# Fitting a nanobody to a DUF1653 domain-containing protein

A surface that mixes prolines with charged side chains poses two chemical problems: its nonpolar rings need close-fitting cover, while its polar groups need water or hydrogen-bond partners. The site on this target, a DUF1653 domain-containing protein from Pseudomonadota, offered such a mixture across helices, loops and strands.

Target sequence: MLSNVPAASAESTPEIEAFRPGVYRHYKGNCYLALGIARADETNEPVVVYTRLYPREGLPMSTRLLRIWNEPVMTESGPVPRFTYIGHTTPAA

Starting nanobody: QVQLQESGGGLVQPGGSLRLSCAASGSISLIFWMGWYRQAPGKQREQVATILYSGRLVYADSVKGRFTISRDNAKNTVYLQMNSLKPEDTAVYYCNAYVALRTGPRENSWGQGTQVTVSS

A model of the two together, with the target as the first chain:
Amino acid sequence: MLSNVPAASAESTPEIEAFRPGVYRHYKGNCYLALGIARADETNEPVVVYTRLYPREGLPMSTRLLRIWNEPVMTESGPVPRFTYIGHTTPAA
Amino acid sequence: QVQLQESGGGLVQPGGSLRLSCAASGSISLIFWMGWYRQAPGKQREQVATILYSGRLVYADSVKGRFTISRDNAKNTVYLQMNSLKPEDTAVYYCNAYVALRTGPRENSWGQGTQVTVSS
């Protein structure tokens, strides 16, 4: 880590700073490409813009609040990540 | 990478109280959730209490009303206040955290565990 790498702005939040664009696996198994974070105009809240990496009818791109993106799904055995970062490529089929 | 240090376990009589602490250390950017599991001999590890980044609290049914999780964000520490303890609460209690590091992957970390024994 270089000490002179530009720091995040003072207004950046830890959630925004921790976000990584790339391929995620949803806890139900399907993969998505997270393109980045956008600001929702209606609420001024950060949202993840993402697209499914499997065929299905309907609009392929979706948004989800960054806060919800990062929340666990509560299972009988405790919390699990809703979305798990797996890299910049999908796993081999 | 992330280290979790539990403390506060011990031997207590039924109806007594204990307070567990767990401090997270390392190059932590964000703690997505942090909390406690427990495991009694011969049983599966079970979730006890979790505090989410948002502050939302999630408890196992068996401890609702008796246990309270809280946190000190400045210290990256969570606490479990355990009141009205029962023999059935006897277990090793493990701290768990899901964190983002400043550099590197997200990490699902576990403490070494602290023994809680409730017996007369």

No experimental measurements were used; all structures and binding effects were computational predictions. Residues are numbered sequentially along each chain, without an antibody numbering scheme. A script chose the edits, all in the nanobody, and each step was compared with the parent sequence, the best design up to that point.

## Step 1: p.Leu30Ile and p.Tyr53His

This pair was predicted to be neutral. In CDR1, isoleucine covered target Pro14 and Glu15 as its isomer leucine had. In CDR2, the smaller histidine only grazed target Glu15, while nanobody Arg106 gained a hydrogen bond to target Asn70. Neither edit was kept.

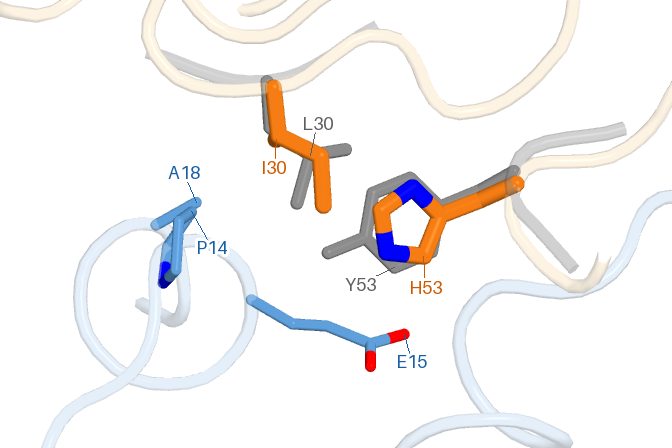
The p.Leu30Ile and p.Tyr53His edits near target Pro14 and Glu15, with old side chains gray, new ones orange and target residues blue. Each close-up shows one of several predicted models, with close polar atoms joined by dashes; the discussion ignores those that don't recur across predictions.

## Step 2: p.Phe32Leu and p.Arg106Leu

Computed binding went down sharply with these two leucines, and both were discarded. Leu32 still met target Asn70, while CDR3 position 106 traded glancing contacts with target Ala18, Phe19 and Asn70 for one with Tyr85. These small shifts did not explain so large a loss.

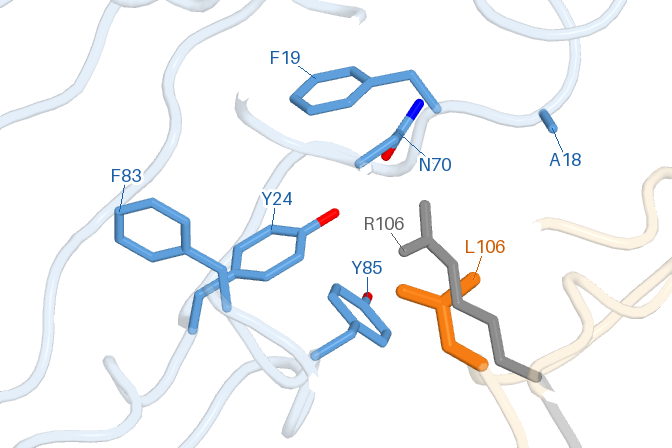
The p.Arg106Leu edit near target Ala18, Phe19, Asn70 and Tyr85.

## Step 3: p.Thr103Ser

Removing this methyl group from CDR3 was predicted to be neutral. Neither residue touched the target consistently, and the parent sequence stood.

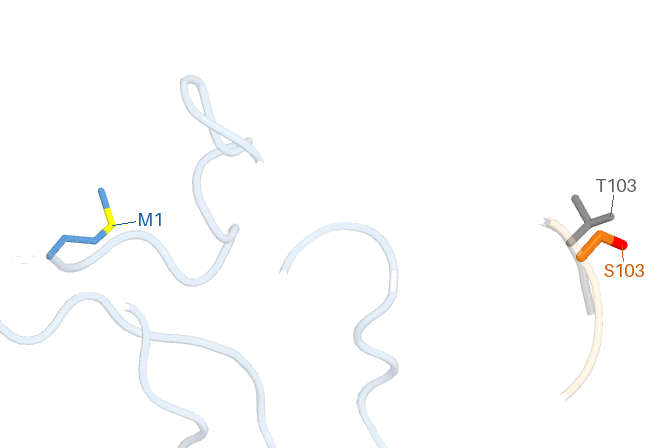
The p.Thr103Ser edit, shown with target Met1.

## Step 4: p.Leu30Asn

Asparagine here was predicted to destabilize the complex and was dropped. It kept leucine's contact with target Pro14 but lost Glu15, and contacts shifted elsewhere. Since isoleucine had been tolerated, the position probably suited a hydrocarbon better than a polar amide.

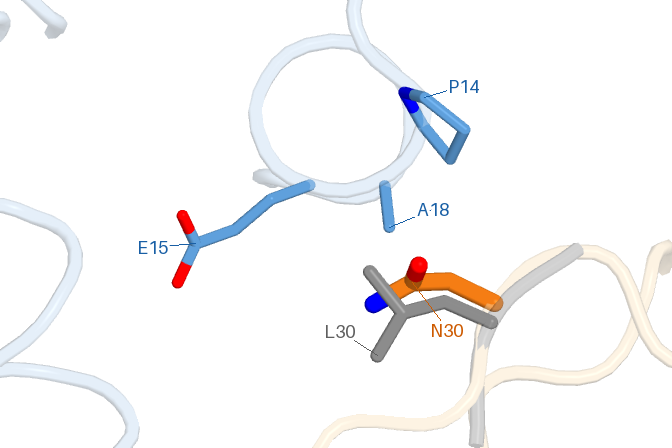
The p.Leu30Asn edit near target Pro14 and Glu15.

## Step 5: p.Tyr98Phe and p.Thr103Pro

These CDR3 edits left computed binding about level and were not retained. Phenylalanine lay against target Pro81 as tyrosine had, suggesting that the hydroxyl was dispensable. Position 103 again made no lasting contact.

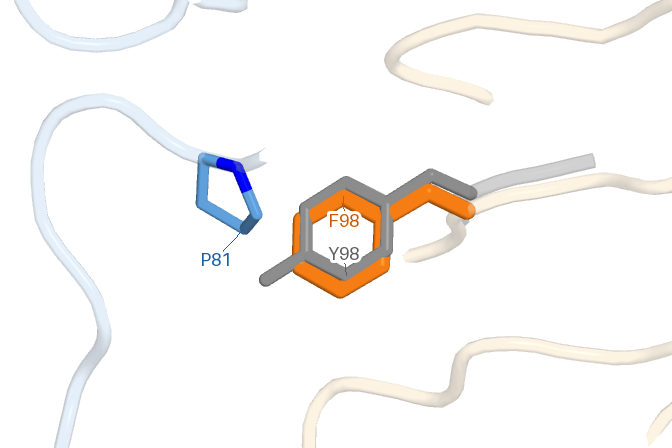
The p.Tyr98Phe edit beside target Pro81.

## Step 6: p.Leu30Gly and p.Phe32Gln

Together, these edits were predicted to be strongly deleterious and were rejected. Leu30 and Phe32 had covered target Pro14, Glu15 and Asn70; without them, the nanobody could not be placed reliably. Lost nonpolar surface was a plausible cause.

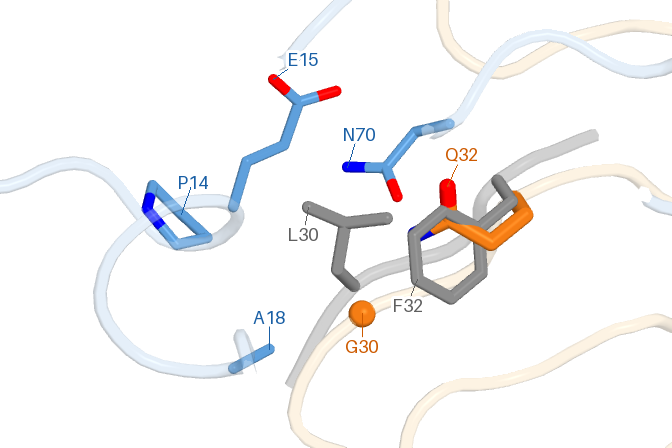
The p.Leu30Gly and p.Phe32Gln edits near target Pro14, Glu15 and Asn70.

## Step 7: p.Phe32Trp

Enlarging this ring had little effect on computed binding. Tryptophan kept target Asn70 and also reached Glu15, so there was evidently room for it, but phenylalanine stayed.

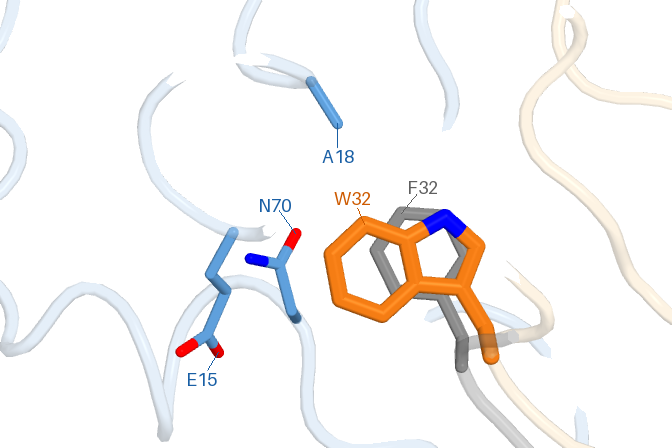
The p.Phe32Trp edit near target Glu15 and Asn70.

## Step 8: p.Trp33Val and p.Tyr53Arg

The pair was predicted to destabilize the complex severely and was discarded. Trp33 had spanned target Pro72, Pro79, Val80 and Pro81, and Tyr53 had rested on Glu15; the variant had no dependable binding geometry. Valine was probably too small for the proline cluster, although arginine may have shared the blame.

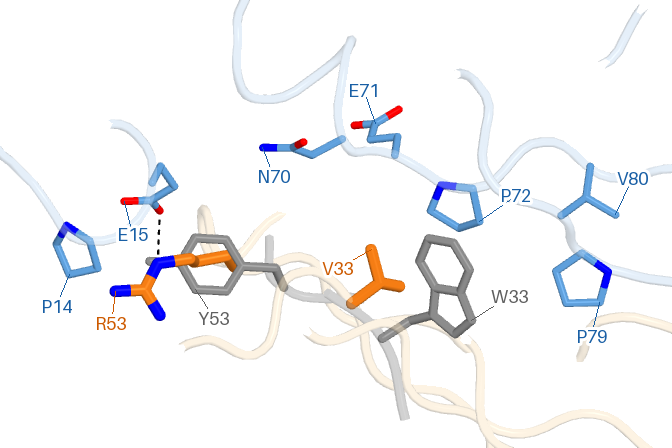
The p.Trp33Val and p.Tyr53Arg edits near target Glu15, Pro72, Pro79 and Val80.

## Step 9: p.Val58Tyr

This CDR2 edit was predicted to stabilize the complex and entered the parent sequence. Both residues touched target Met74, but an aromatic ring offers methionine's flexible, polarizable side chain a broader surface, which may explain the gain.

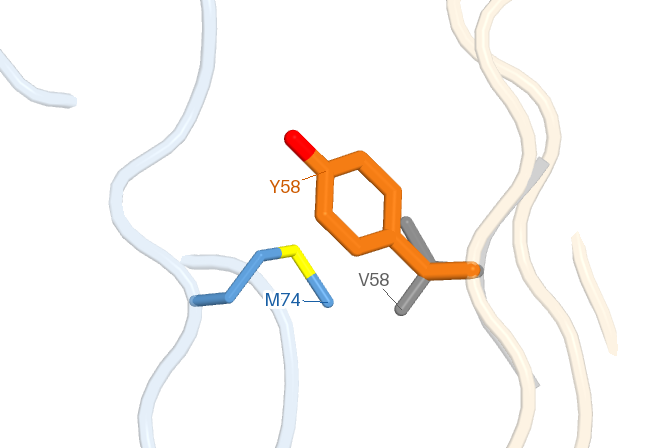
The p.Val58Tyr edit beside target Met74.

## Step 10: p.Leu52Phe and p.Tyr53Phe

With two phenylalanines in CDR2, computed binding went down, and neither was kept. Phe52 extended leucine's reach from target Pro72 to Met74 and Pro79, and Phe53 stayed on Glu15. However, framework Gln47 lost target Gly78, so the added bulk may have disturbed the fit.

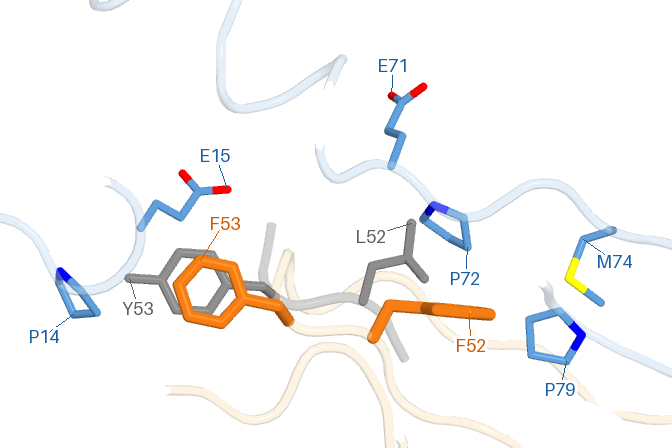
The p.Leu52Phe and p.Tyr53Phe edits near target Glu15, Pro72, Met74 and Pro79.

## Step 11: p.Ser29Ile and p.Trp33Leu

These CDR1 edits were predicted to be deleterious and were dropped. Ile29 settled against target Pro14, Glu17 and Ala18, where serine had made little contact, but Leu33 lost target Pro79 and Val80. The nanobody shifted, and framework Tyr37 lost its hydrogen bond to the target's Ser77 backbone. The missing tryptophan ring may have outweighed any benefit at position 29.

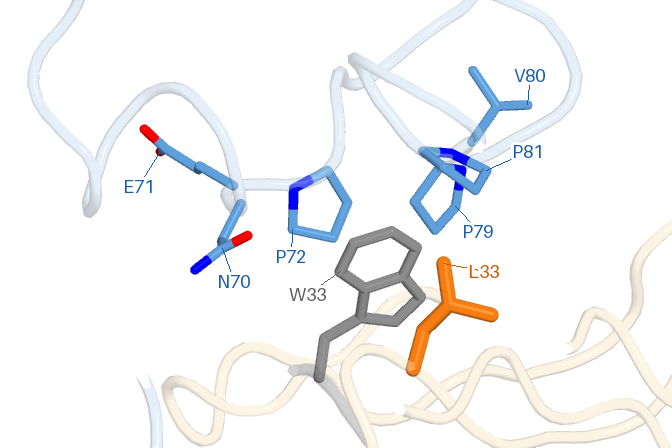
The p.Trp33Leu edit near target Pro72, Pro79, Val80 and Pro81.

## Step 12: p.Tyr58Met and p.Ala100Phe

Computed binding fell with this combination, leaving the parent sequence in place. Met58 still touched target Met74, and CDR3 Phe100 covered target Ala18 more fully than alanine had. Yet the framework lost its links to target Ser77 and Gly78, possibly a greater cost.

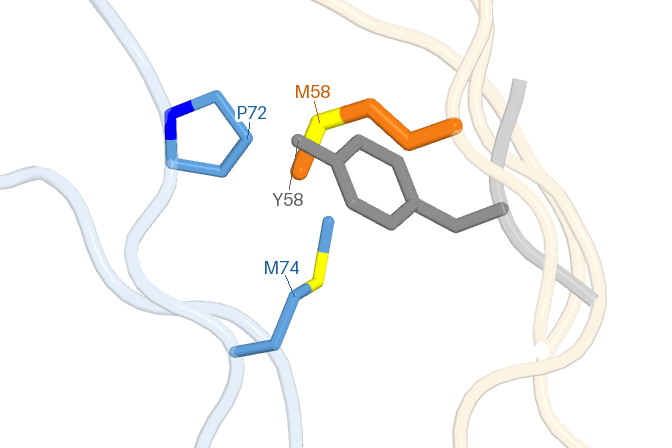
The p.Tyr58Met edit near target Pro72 and Met74.

## Step 13: p.Thr50Val and p.Tyr58Met

A large destabilization was predicted for this pair, which was rejected. Thr50 had brushed target Met74 and Pro79, and Tyr58 had lain on Met74; neither replacement held a stable contact. Nanobody Trp33 also lost target Pro79, suggesting a loosened grip on that loop.

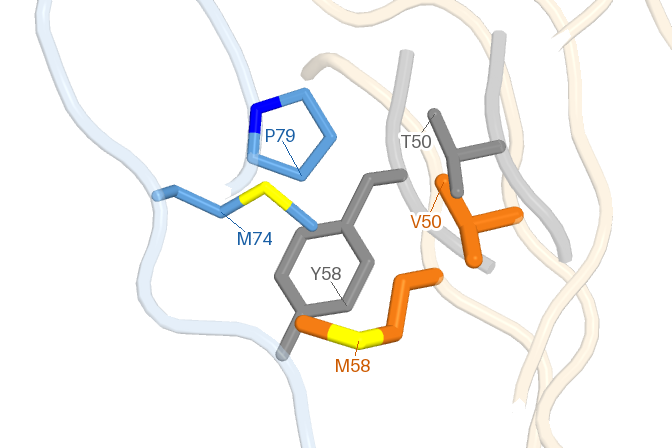
The p.Thr50Val and p.Tyr58Met edits near target Met74 and Pro79.

## Step 14: p.Ser29Leu and p.Leu52Ser

These edits were predicted to be beneficial, and both joined the parent sequence. Leu29 replaced serine's faint contacts with packing against target Pro14, Glu17 and Ala18, this time with nanobody Trp33 intact. Ser52 remained on target Pro72 and added a hydrogen bond to Glu71, which leucine's side chain cannot make. Either edit could have contributed.

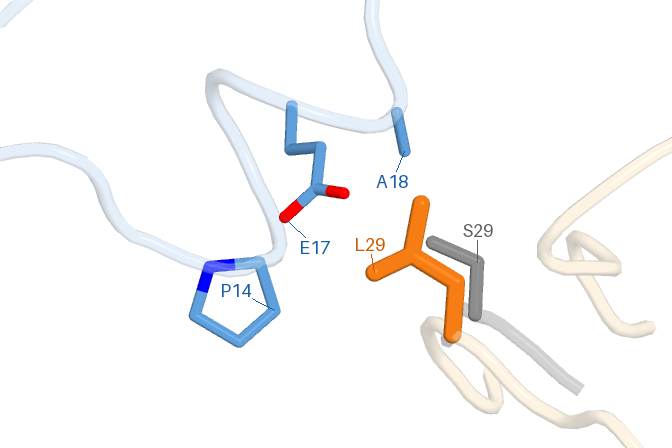
The p.Ser29Leu edit near target Pro14, Glu17 and Ala18.

## Step 15: p.Trp33Leu and p.Tyr98Met

Replacing both rings sent computed binding steeply down, so both rings stayed. Leu33 lost target Val80 and Pro81, although Met98 still touched Pro81, and nanobody Tyr37 again lost its bond to target Ser77. Flat aromatic faces stack well on prolines, and these aliphatic chains were probably poor substitutes.

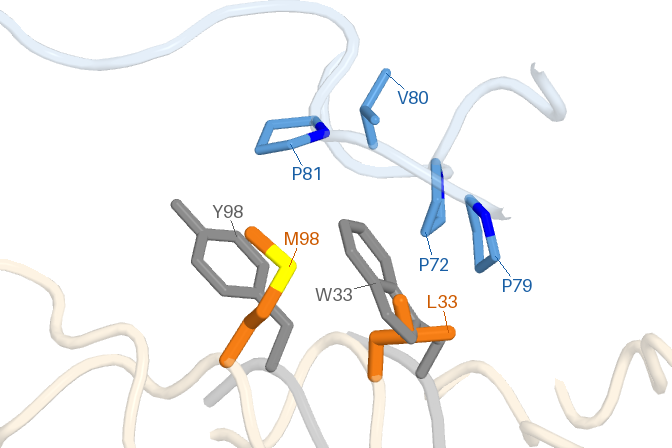
The p.Trp33Leu and p.Tyr98Met edits near target Pro72, Pro79, Val80 and Pro81.

## Step 16: p.Ser54His and p.Arg106Tyr

Computed binding went up, and both edits were carried forward. In CDR2, His54 exchanged serine's hydrogen bond to target Glu71 for one to Glu15, and pressed against Glu15 and Arg67. Where arginine had only skimmed target Ala18, Tyr106 hydrogen-bonded to the backbone of Ala18 and Arg20 and lay against Arg20 and Tyr85. Both polar rings thus combined packing with hydrogen bonding, though their shares of the gain were unknown.

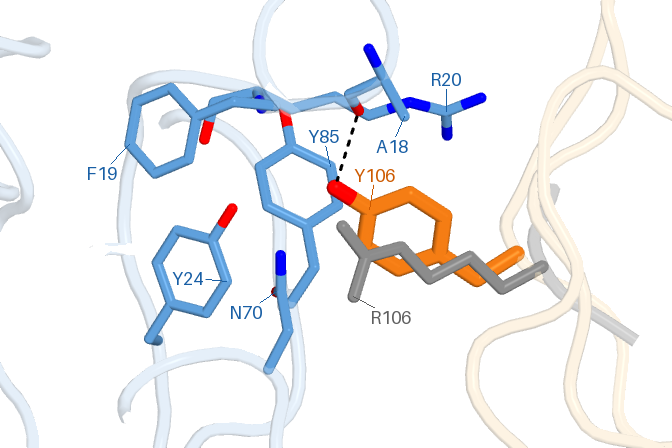
The p.Arg106Tyr edit near target Ala18, Arg20 and Tyr85.

## Step 17: p.Thr50Lys and p.Tyr106Ile

This pair was predicted to be highly deleterious and was discarded. Ile106 still touched target Arg20 and Tyr85 but lost tyrosine's hydrogen bonds. Lys50 extended threonine's contact from target Pro79 to Pro72, bringing a charge near the prolines, while nanobody Trp33 lost target Pro79 and Val80. Both disturbances were plausible causes.

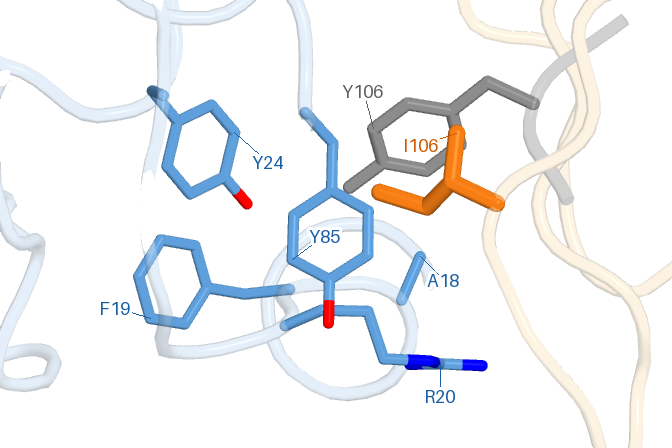
The p.Tyr106Ile edit near target Ala18, Arg20 and Tyr85.

## Step 18: p.Ser52Leu and p.Thr103Asn

These edits were predicted to be neutral and were not adopted. Leu52 kept target Pro72 but gave up the hydrogen bond to Glu71, and position 103 still had no steady partner. That bond therefore seemed dispensable here, hinting that Leu29 had mattered more in step 14.

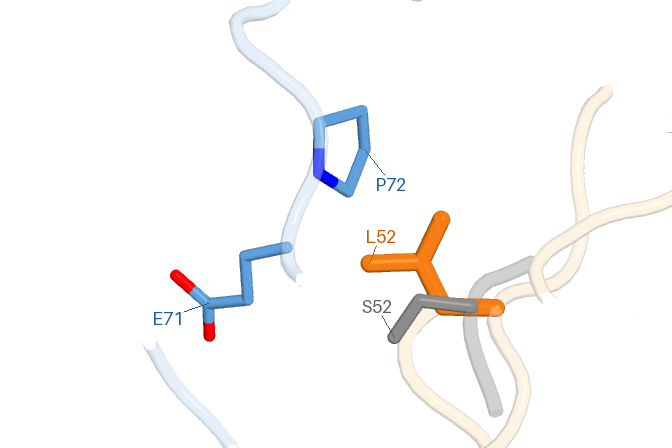
The p.Ser52Leu edit near target Glu71 and Pro72.

## What the predictions favored at this site

The best design came from step 16 and carried p.Ser29Leu, p.Leu52Ser, p.Ser54His, p.Val58Tyr and p.Arg106Tyr. Its interface was modelled with confidence, and its computed binding was far above that of the starting nanobody.

Final nanobody: QVQLQESGGGLVQPGGSLRLSCAASGSILLIFWMGWYRQAPGKQREQVATISYHGRLYYADSVKGRFTISRDNAKNTVYLQMNSLKPEDTAVYYCNAYVALRTGPYENSWGQGTQVTVSS

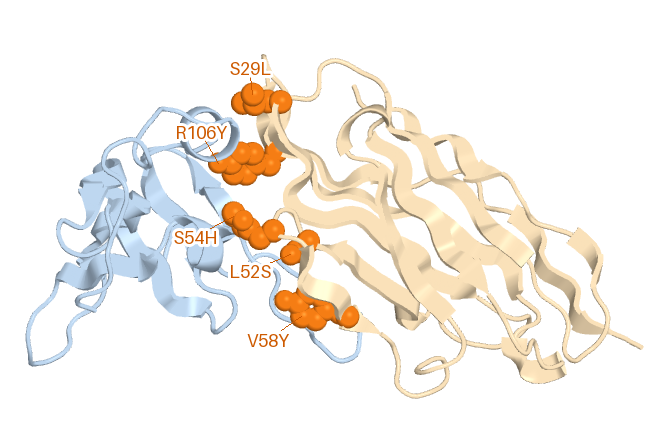
The final complex, with the target pale blue, the nanobody pale orange and side chains that differ from the start as orange spheres.

The predictions favored aromatic cover for the target's proline-rich loop: nanobody Trp33 across the prolines, a ring at position 98 on target Pro81, and Tyr58 on target Met74, the only gain traced to a single edit. Along the target helix bearing Pro14 and Ala18, they favored aliphatic side chains at nanobody positions 29 and 30, with an aromatic at 32 beside target Asn70. Polar groups were best met by rings that could also hydrogen-bond, with nanobody His54 at target Glu15 and Tyr106 at the target's Ala18 and Arg20 backbone.

Nanobody position 52 accepted serine or leucine, and position 103 tolerated every residue tried. The predictions argued against asparagine at position 30 and, on evidence from paired edits only, against shrinking Trp33 or Phe32, replacing Thr50, or placing phenylalanine at 52, methionine at 58 or an aliphatic residue at 106.